# Designing a minibinder against a head-tail adaptor protein

How can a helical binder grip a loop that mixes greasy side chains, exposed backbone and charges of both signs? This site on a Bacillota head-tail adaptor protein poses that problem to an 81-residue minibinder. All structures, and every gain, loss or tie described here, are computed rather than measured.

Target sequence: MFNQPVYNDGVCEIYRLDENDERVVKHTGIRFQKRILGFKRFYAAQAAQTDIARVIRIPHIIGIDAHDYVEITGEGIYEVIQSQDILDFTPNPIDLTLRQLEMHT

Starting binder: SKSPKEEEKAFVRALRQYFQMELEELNKRFKIPPSEIDKFTRKFERMLKSLLKQKVPPYAITIVVDNFLNKILDELQRLSQ

Computed backbone of the complex, before any changes:
């Protein structure tokens, strides 16, 4: 019955950009757990030849949208591609699928 | 456009590549002993062979493999505490 995720893999900040491309923090100090990518995401990325980034699990919070950004302390900045409620726990944690910001050519 | 046999071979190849990638990432994080790496790999191959023999659909195979990797991850995290 005790089955809460262990959020020991790092700390992140979640933000959006305003109309002037300035950071507007939505949540700070969010601890997370690193998850596997999942074969479906791996296979889709292989077919599209895109960089595979990561999936992190965070505690239940609301208001995270695609196009939000996640800065992981000590690692860098990612873009949220998808958020998904995880129904195995109460309250439901959120899995965020993250893409590394593309390096320009 | 590809035959069913060629599609199955491509799927199996991709699945093996995926498992190796995820296991390598876990090894970087947790410094898994080589004997445990071998054990996880043998179990993966045995499981894959069994699922293919039973004609389990690919979508179900991927769920089983992801569940196996999640179990490995959860165990490694628990032991690292």
């Amino acid at each position: 019955m005790f089955n809460q995720p262990v959020y020991n893999d790092g700390v992140c900040e979640i933000y959006r950009l305003d109309e002037n491309d300035e950071r507007v923090v939505k949540h700070t100090g969010i601890r997370f757990q690193k998850r596997i990518l999942g074969f479906k995401r791996f296979y889709a990325a292989q077919a599209a030849q895109t960089d595979i980034a990561r999936v992190i699990r965070i505690p239940h919070i609301i208001g995270i949208d695609a196009h939000d950004y996640v800065e992981i302390t000590g690692e860098g900045i990612y873009e949220v591609i998808q958020s998904q409620d995880i129904l195995d726990f109460t309250p439901n944690p959120i899995d965020l699928t993250l893409r590394q910001l593309e390096m320009h050519t | 456009s590809k035959s069913p046999k060629e599609e199955e071979k491509a799927f199996v190849r991709a699945l093996r590549q995926y498992f190796q990638m995820e296991l390598e990432e876990l090894n970087k994080r947790f410094k898994i002993p080589p004997s445990e790496i071998d054990k996880f790999t043998r179990k993966f191959e045995r499981m894959l062979k069994s699922l293919l023999k039973q004609k389990v659909p690919p979508y179900a195979i991927t769920i089983v493999v992801d569940n196996f990797l999640n179990k490995i991850l959860d165990e490694l995290q628990r032991l690292s505490q």

Initially, the binder's first and third helices meet the target's R35–G38 loop, the helix carrying F39 and F42, and strand residues D9, Q33 and K34. Each candidate makes changes to the best design so far and is compared with it. Residues belong to the binder unless assigned to the target.

## 1. Positions 21, 66 and 74

Do M21H, D66L and D74V reduce the binder's affinity for the target? Yes, predicted affinity falls sharply, and no reliable pose emerges. M21 originally rests on target F42, D66 hydrogen-bonds to target F39's backbone, and D74 pairs with target R35. Leucine and valine cannot supply those polar interactions, though no single change can be blamed.

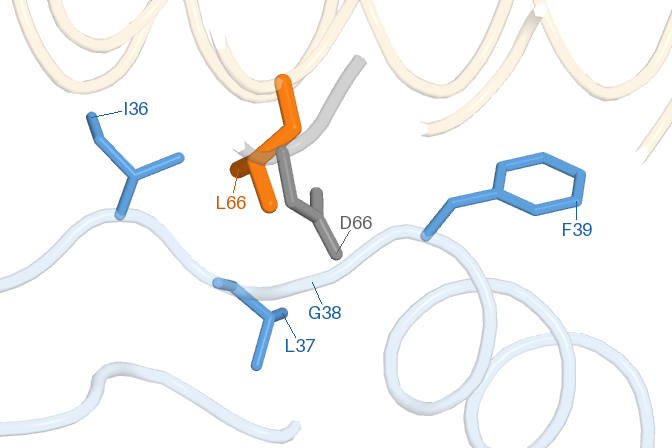
D66L beside target I36–F39, with the old side chain gray, the new one orange and target residues blue. In every panel, a dashed line is a polar contact in that particular model; a bond that most other predictions lack is treated as absent in the text.

## 2. Positions 15, 29 and 81

Judge the L15E, R29K, Q81N candidate: does binding drop? Yes, predicted binding drops steeply, leaving no dependable pose. R29, paired with target D9, and Q81, touching target V6, receive similar side chains. L15E instead puts a charge where leucine meets target F39, making it a plausible but unproven culprit.

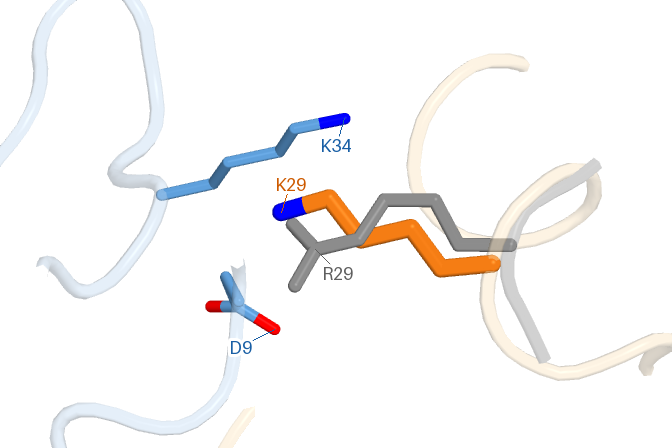
R29K near target D9 and K34, with the candidate laid onto the earlier pose.

## 3. Positions 14, 66 and 81

How would A14R, D66E and Q81K change engagement with the target? They are predicted to weaken it. R14 keeps target F39 and adds target Y43, but K81 leaves target V6. The longer E66 retains its backbone hydrogen bond while losing target I36. Y18 and E22 also lose their original bonds to the target backbone, although Y18 finds another at target L37. This rearrangement may outweigh the gains.

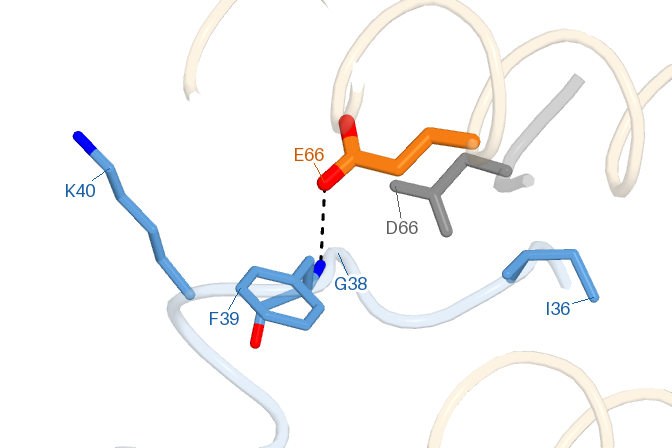
D66E beside target I36, G38, F39 and K40.

## 4. Positions 62, 70 and 74

Do T62L, N70F and D74Y damage binding? They do; modelled binding suffers badly, and the binder cannot be placed reliably. T62 originally touches target F39, while N70 and D74 make polar contacts with target R35. Aromatic rings may crowd that arginine while depriving it of its partners.

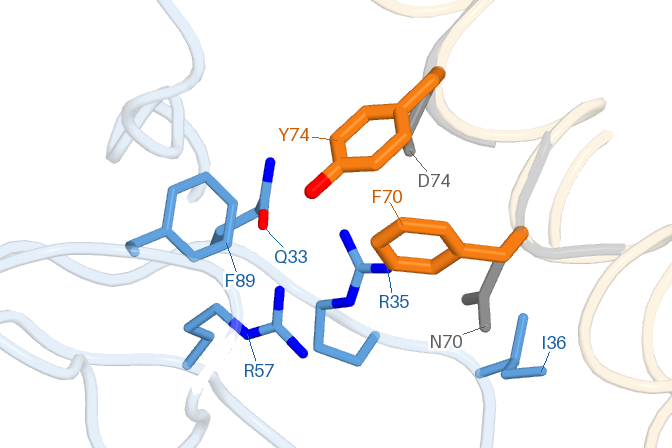
N70F and D74Y near target Q33, R35 and I36, laid onto the earlier pose.

## 5. Positions 14, 18 and 77

Do A14G, Y18F and Q77Y reduce affinity? Yes, expected affinity plunges, with no trustworthy pose. Phenylalanine lacks the hydroxyl through which Y18 bonds to the backbone of target G38 and F39. Glycine removes a methyl group from beside target F39, and tyrosine replaces the amide bonding to target D9 and Q33. Any of these could contribute.

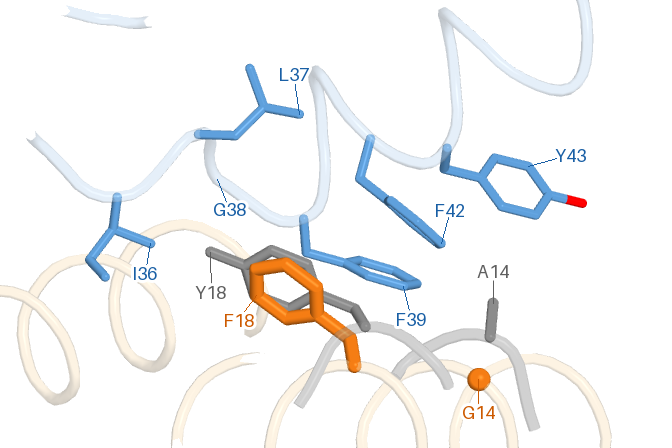
Y18F and A14G beside target G38, F39, F42 and Y43.

## 6. Positions 18, 22 and 73

Judge Y18M, E22I and L73Y: does binding drop? Yes, computed binding drops heavily, and the pose is uncertain. Methionine and isoleucine cannot reproduce the side-chain hydrogen bonds that Y18 and E22 make to the target backbone. Tyrosine also adds bulk where L73 lies against target R35.

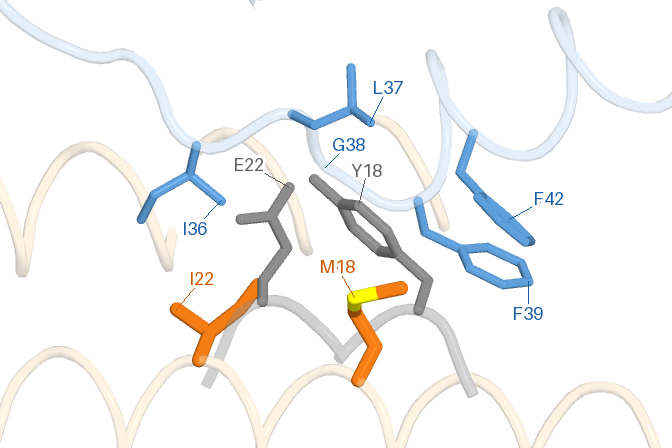
Y18M and E22I beside target I36–F39 and F42.

## 7. Positions 18, 29 and 77

How would Y18V, R29Y and Q77E change engagement? They greatly weaken predicted engagement, yielding no convincing complex. Valine lacks Y18's reach and hydroxyl. Meanwhile, target D9 loses its salt-bridge partner R29 and could face a repelling charge at E77.

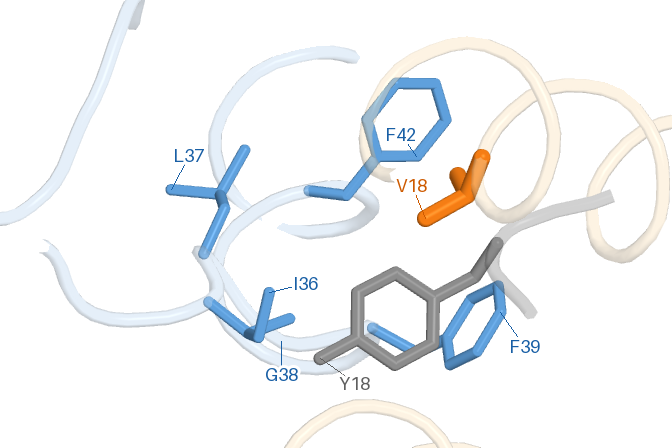
Y18V beside target I36–F39 and F42.

## 8. Positions 62, 66 and 69

Do T62S, D66E and L69F damage binding? They do; predicted binding suffers severely, and no pose is dependable. These third-helix positions originally cover target I36, G38 and F39. Trimming one side chain while enlarging two may spoil the fit. D66E still allows a pose in candidate 3, so it is unlikely to explain everything.

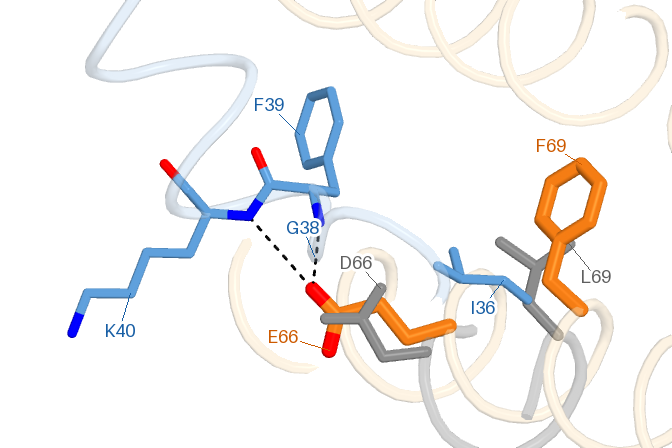
D66E and L69F beside target I36, G38, F39 and K40.

## 9. Position 11

Does F11L reduce affinity? No, predicted affinity seems steady. Leucine packs against target F39 as phenylalanine does, suggesting that this first-helix contact needs no aromatic ring. The change is not carried forward.

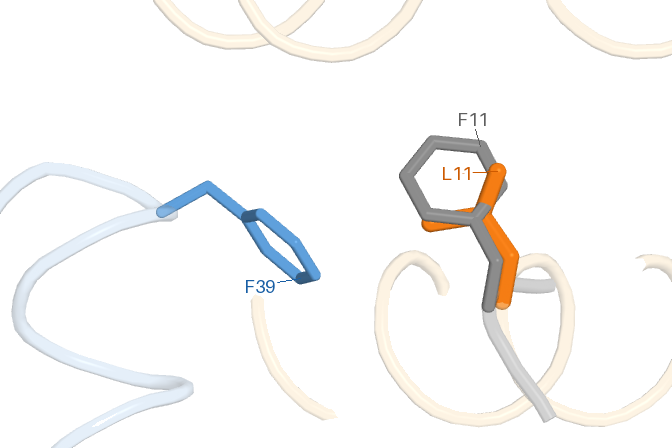
F11L beside target F39.

## 10. Positions 18, 43 and 70

Judge Y18K, K43R and N70Q: does binding drop? Yes, modelled binding drops sharply, with no clear placement. K43, in the second helix, has no stable target contact, while N70Q lengthens a partner of target R35. Lysine at 18 offers a flexible, charged chain where a ring lies against target F39 and F42, probably a poor exchange.

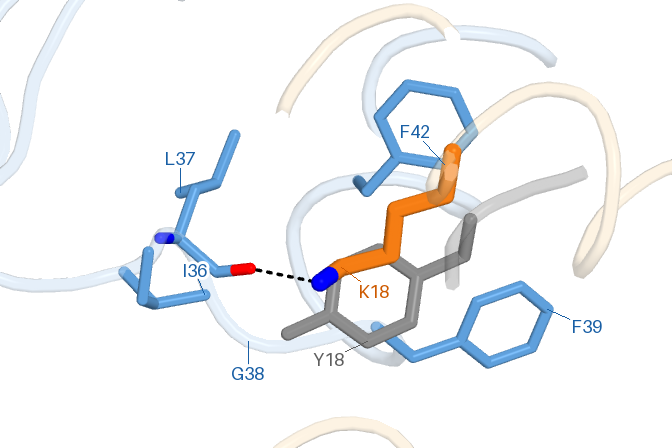
Y18K beside target I36–F39 and F42.

## 11. Position 18

How would Y18E change engagement? It greatly weakens computed engagement, and no reliable pose remains. This time the change stands alone. Glutamate can accept hydrogen bonds but cannot replace the aromatic surface. Together with the other substitutions here, this suggests that tyrosine's combination of ring and hydroxyl matters.

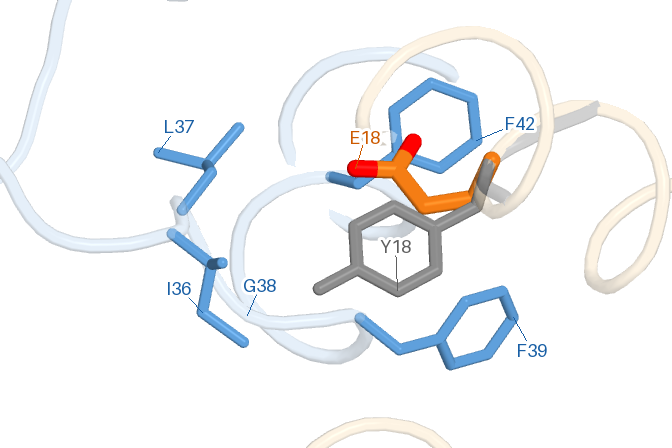
Y18E near target I36–F39 and F42, laid onto the earlier pose.

## 12. Position 22

Does E22Y damage binding? It does; predicted binding suffers. Yet tyrosine, like glutamate, packs against target I36 and hydrogen-bonds to target L37's backbone. The contacts do not explain the loss, and the starting binder remains the best design so far.

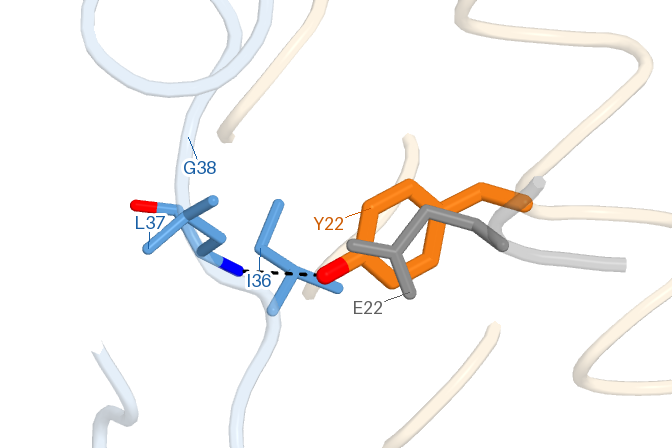
E22Y beside target I36, L37 and G38.

## 13. Position 29

Does R29D reduce affinity? No, predicted affinity increases greatly. Arginine, in the first helix, pairs with target D9 but sits close to the positive target K34. Aspartate gives up that pairing and forms salt bridges with target K34 and R54, so relieving repulsion probably helps. L26, L73 and Q77 also gain contacts with target K34, although N70 loses its hydrogen bond to target R35. This becomes the best design so far.

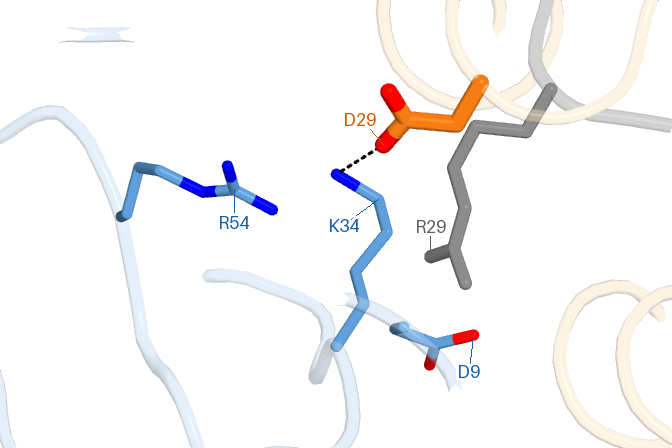
R29D among target D9, K34 and R54.

## 14. Positions 22, 25 and 73

Judge E22Q, E25V and L73I: does binding drop? Yes, predicted binding drops steeply. Q22 loses the bond to target L37's backbone and only grazes target I36. V25, I73 and the unchanged L26 all lose touch with target K34, and Y18 loses its bond to target G38. Even similar side chains may loosen the grip along this loop.

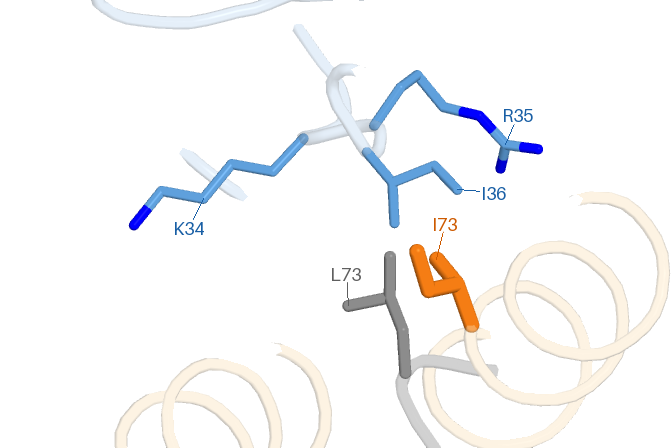
L73I beside target K34, R35 and I36.

## 15. Positions 21, 30 and 77

How would M21D, F30R and Q77R change engagement? They strongly weaken predicted engagement. Both new arginines form salt bridges with target D9, but D21 scarcely reaches target F42, which methionine covers. E22 also leaves target I36, and L26 leaves target K34. The added charge pairs apparently cannot compensate for lost packing.

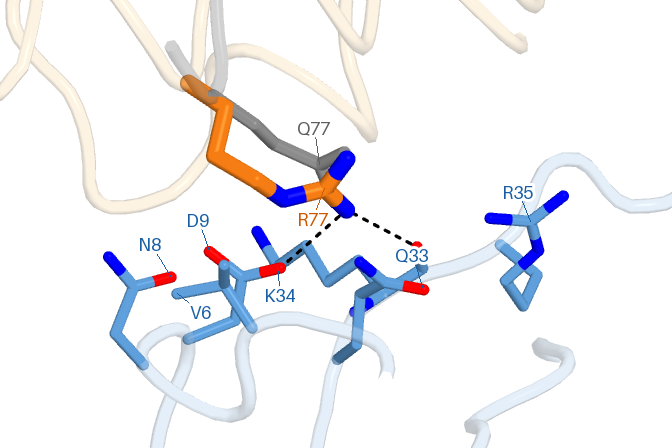
Q77R near target D9, Q33, K34 and R35.

## 16. Positions 7, 14 and 17

Do E7Q, A14V and Q17P damage binding? They don't; predicted binding improves. V14 keeps alanine's contacts with target F39 and Y43 and may fill that space better. Position 7 stays off the interface, and P17 gives up glutamine's faint contact with target F42 and Q46. E22 gains a bond to target G38's backbone, while F11 leaves target F39. No change earns individual credit, and all three carry forward.

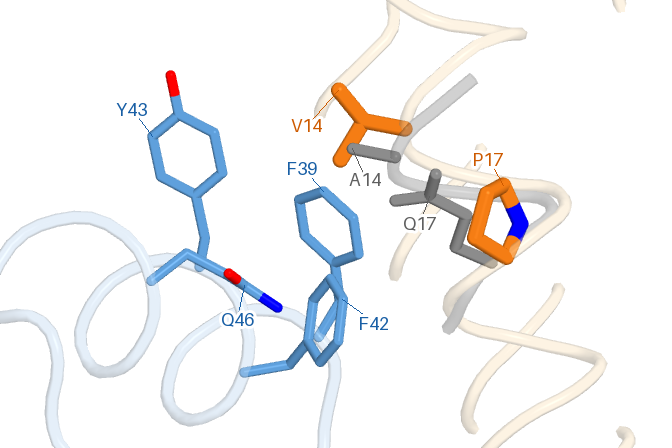
A14V and Q17P near target F39, F42, Y43 and Q46.

## 17. Positions 29, 59 and 79

Do D29Q, Y59H and L79A reduce affinity? No, predicted affinity seems steady, and the changes are not kept. Positions 59 and 79 make no lasting target contact. Q29 loses the salt bridges but still packs against target K34, bonds to target D9's backbone and avoids aspartate's like-charge encounter with target E75. Removing arginine's positive charge may therefore matter more than adding a negative one.

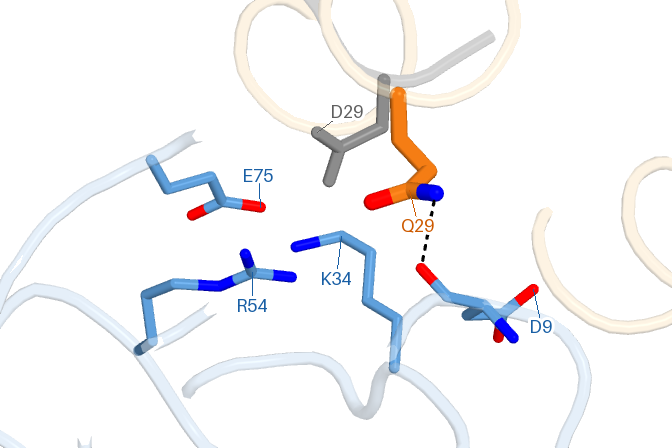
D29Q among target D9, K34, R54 and E75.

## What the target wants

Candidate 16 is the best overall, carrying E7Q, A14V, Q17P and R29D. Its modelled interface is confident, and its predicted binding is far better than the starting binder's.

Final binder: SKSPKEQEKAFVRVLRPYFQMELEELNKDFKIPPSEIDKFTRKFERMLKSLLKQKVPPYAITIVVDNFLNKILDELQRLSQ

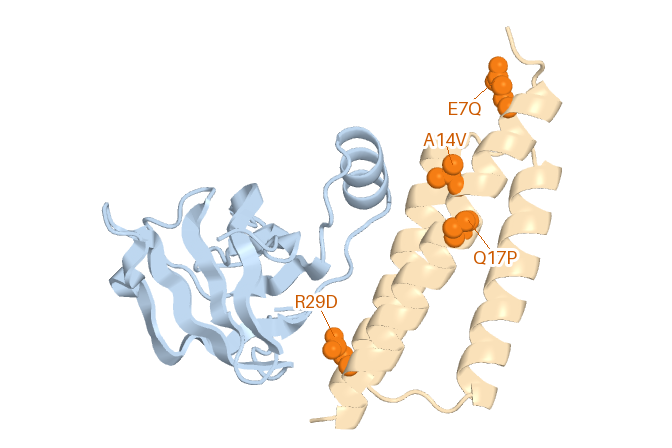
The final complex, with the target pale blue, the binder pale orange and side chains that differ from the start as orange spheres.

The predictions favor nonpolar cover for target F39, F42 and Y43, supplied by V14, L15 and M21, with Y18 providing both a ring and hydrogen bonds to the backbone. Along the target loop, they favor keeping the short or flexible acids D66 and E22 as backbone partners, L26, L69 and L73 for packing, and Q77 as an amide partner for target D9 and K34. Many of these preferences rest only on combined changes.

Near target K34 and R54, the predictions favor aspartate at 29, with neutral glutamine apparently tolerated. They argue against a positive charge there, against replacing Y18, against tyrosine at 22, and against trading close packing for extra salt bridges.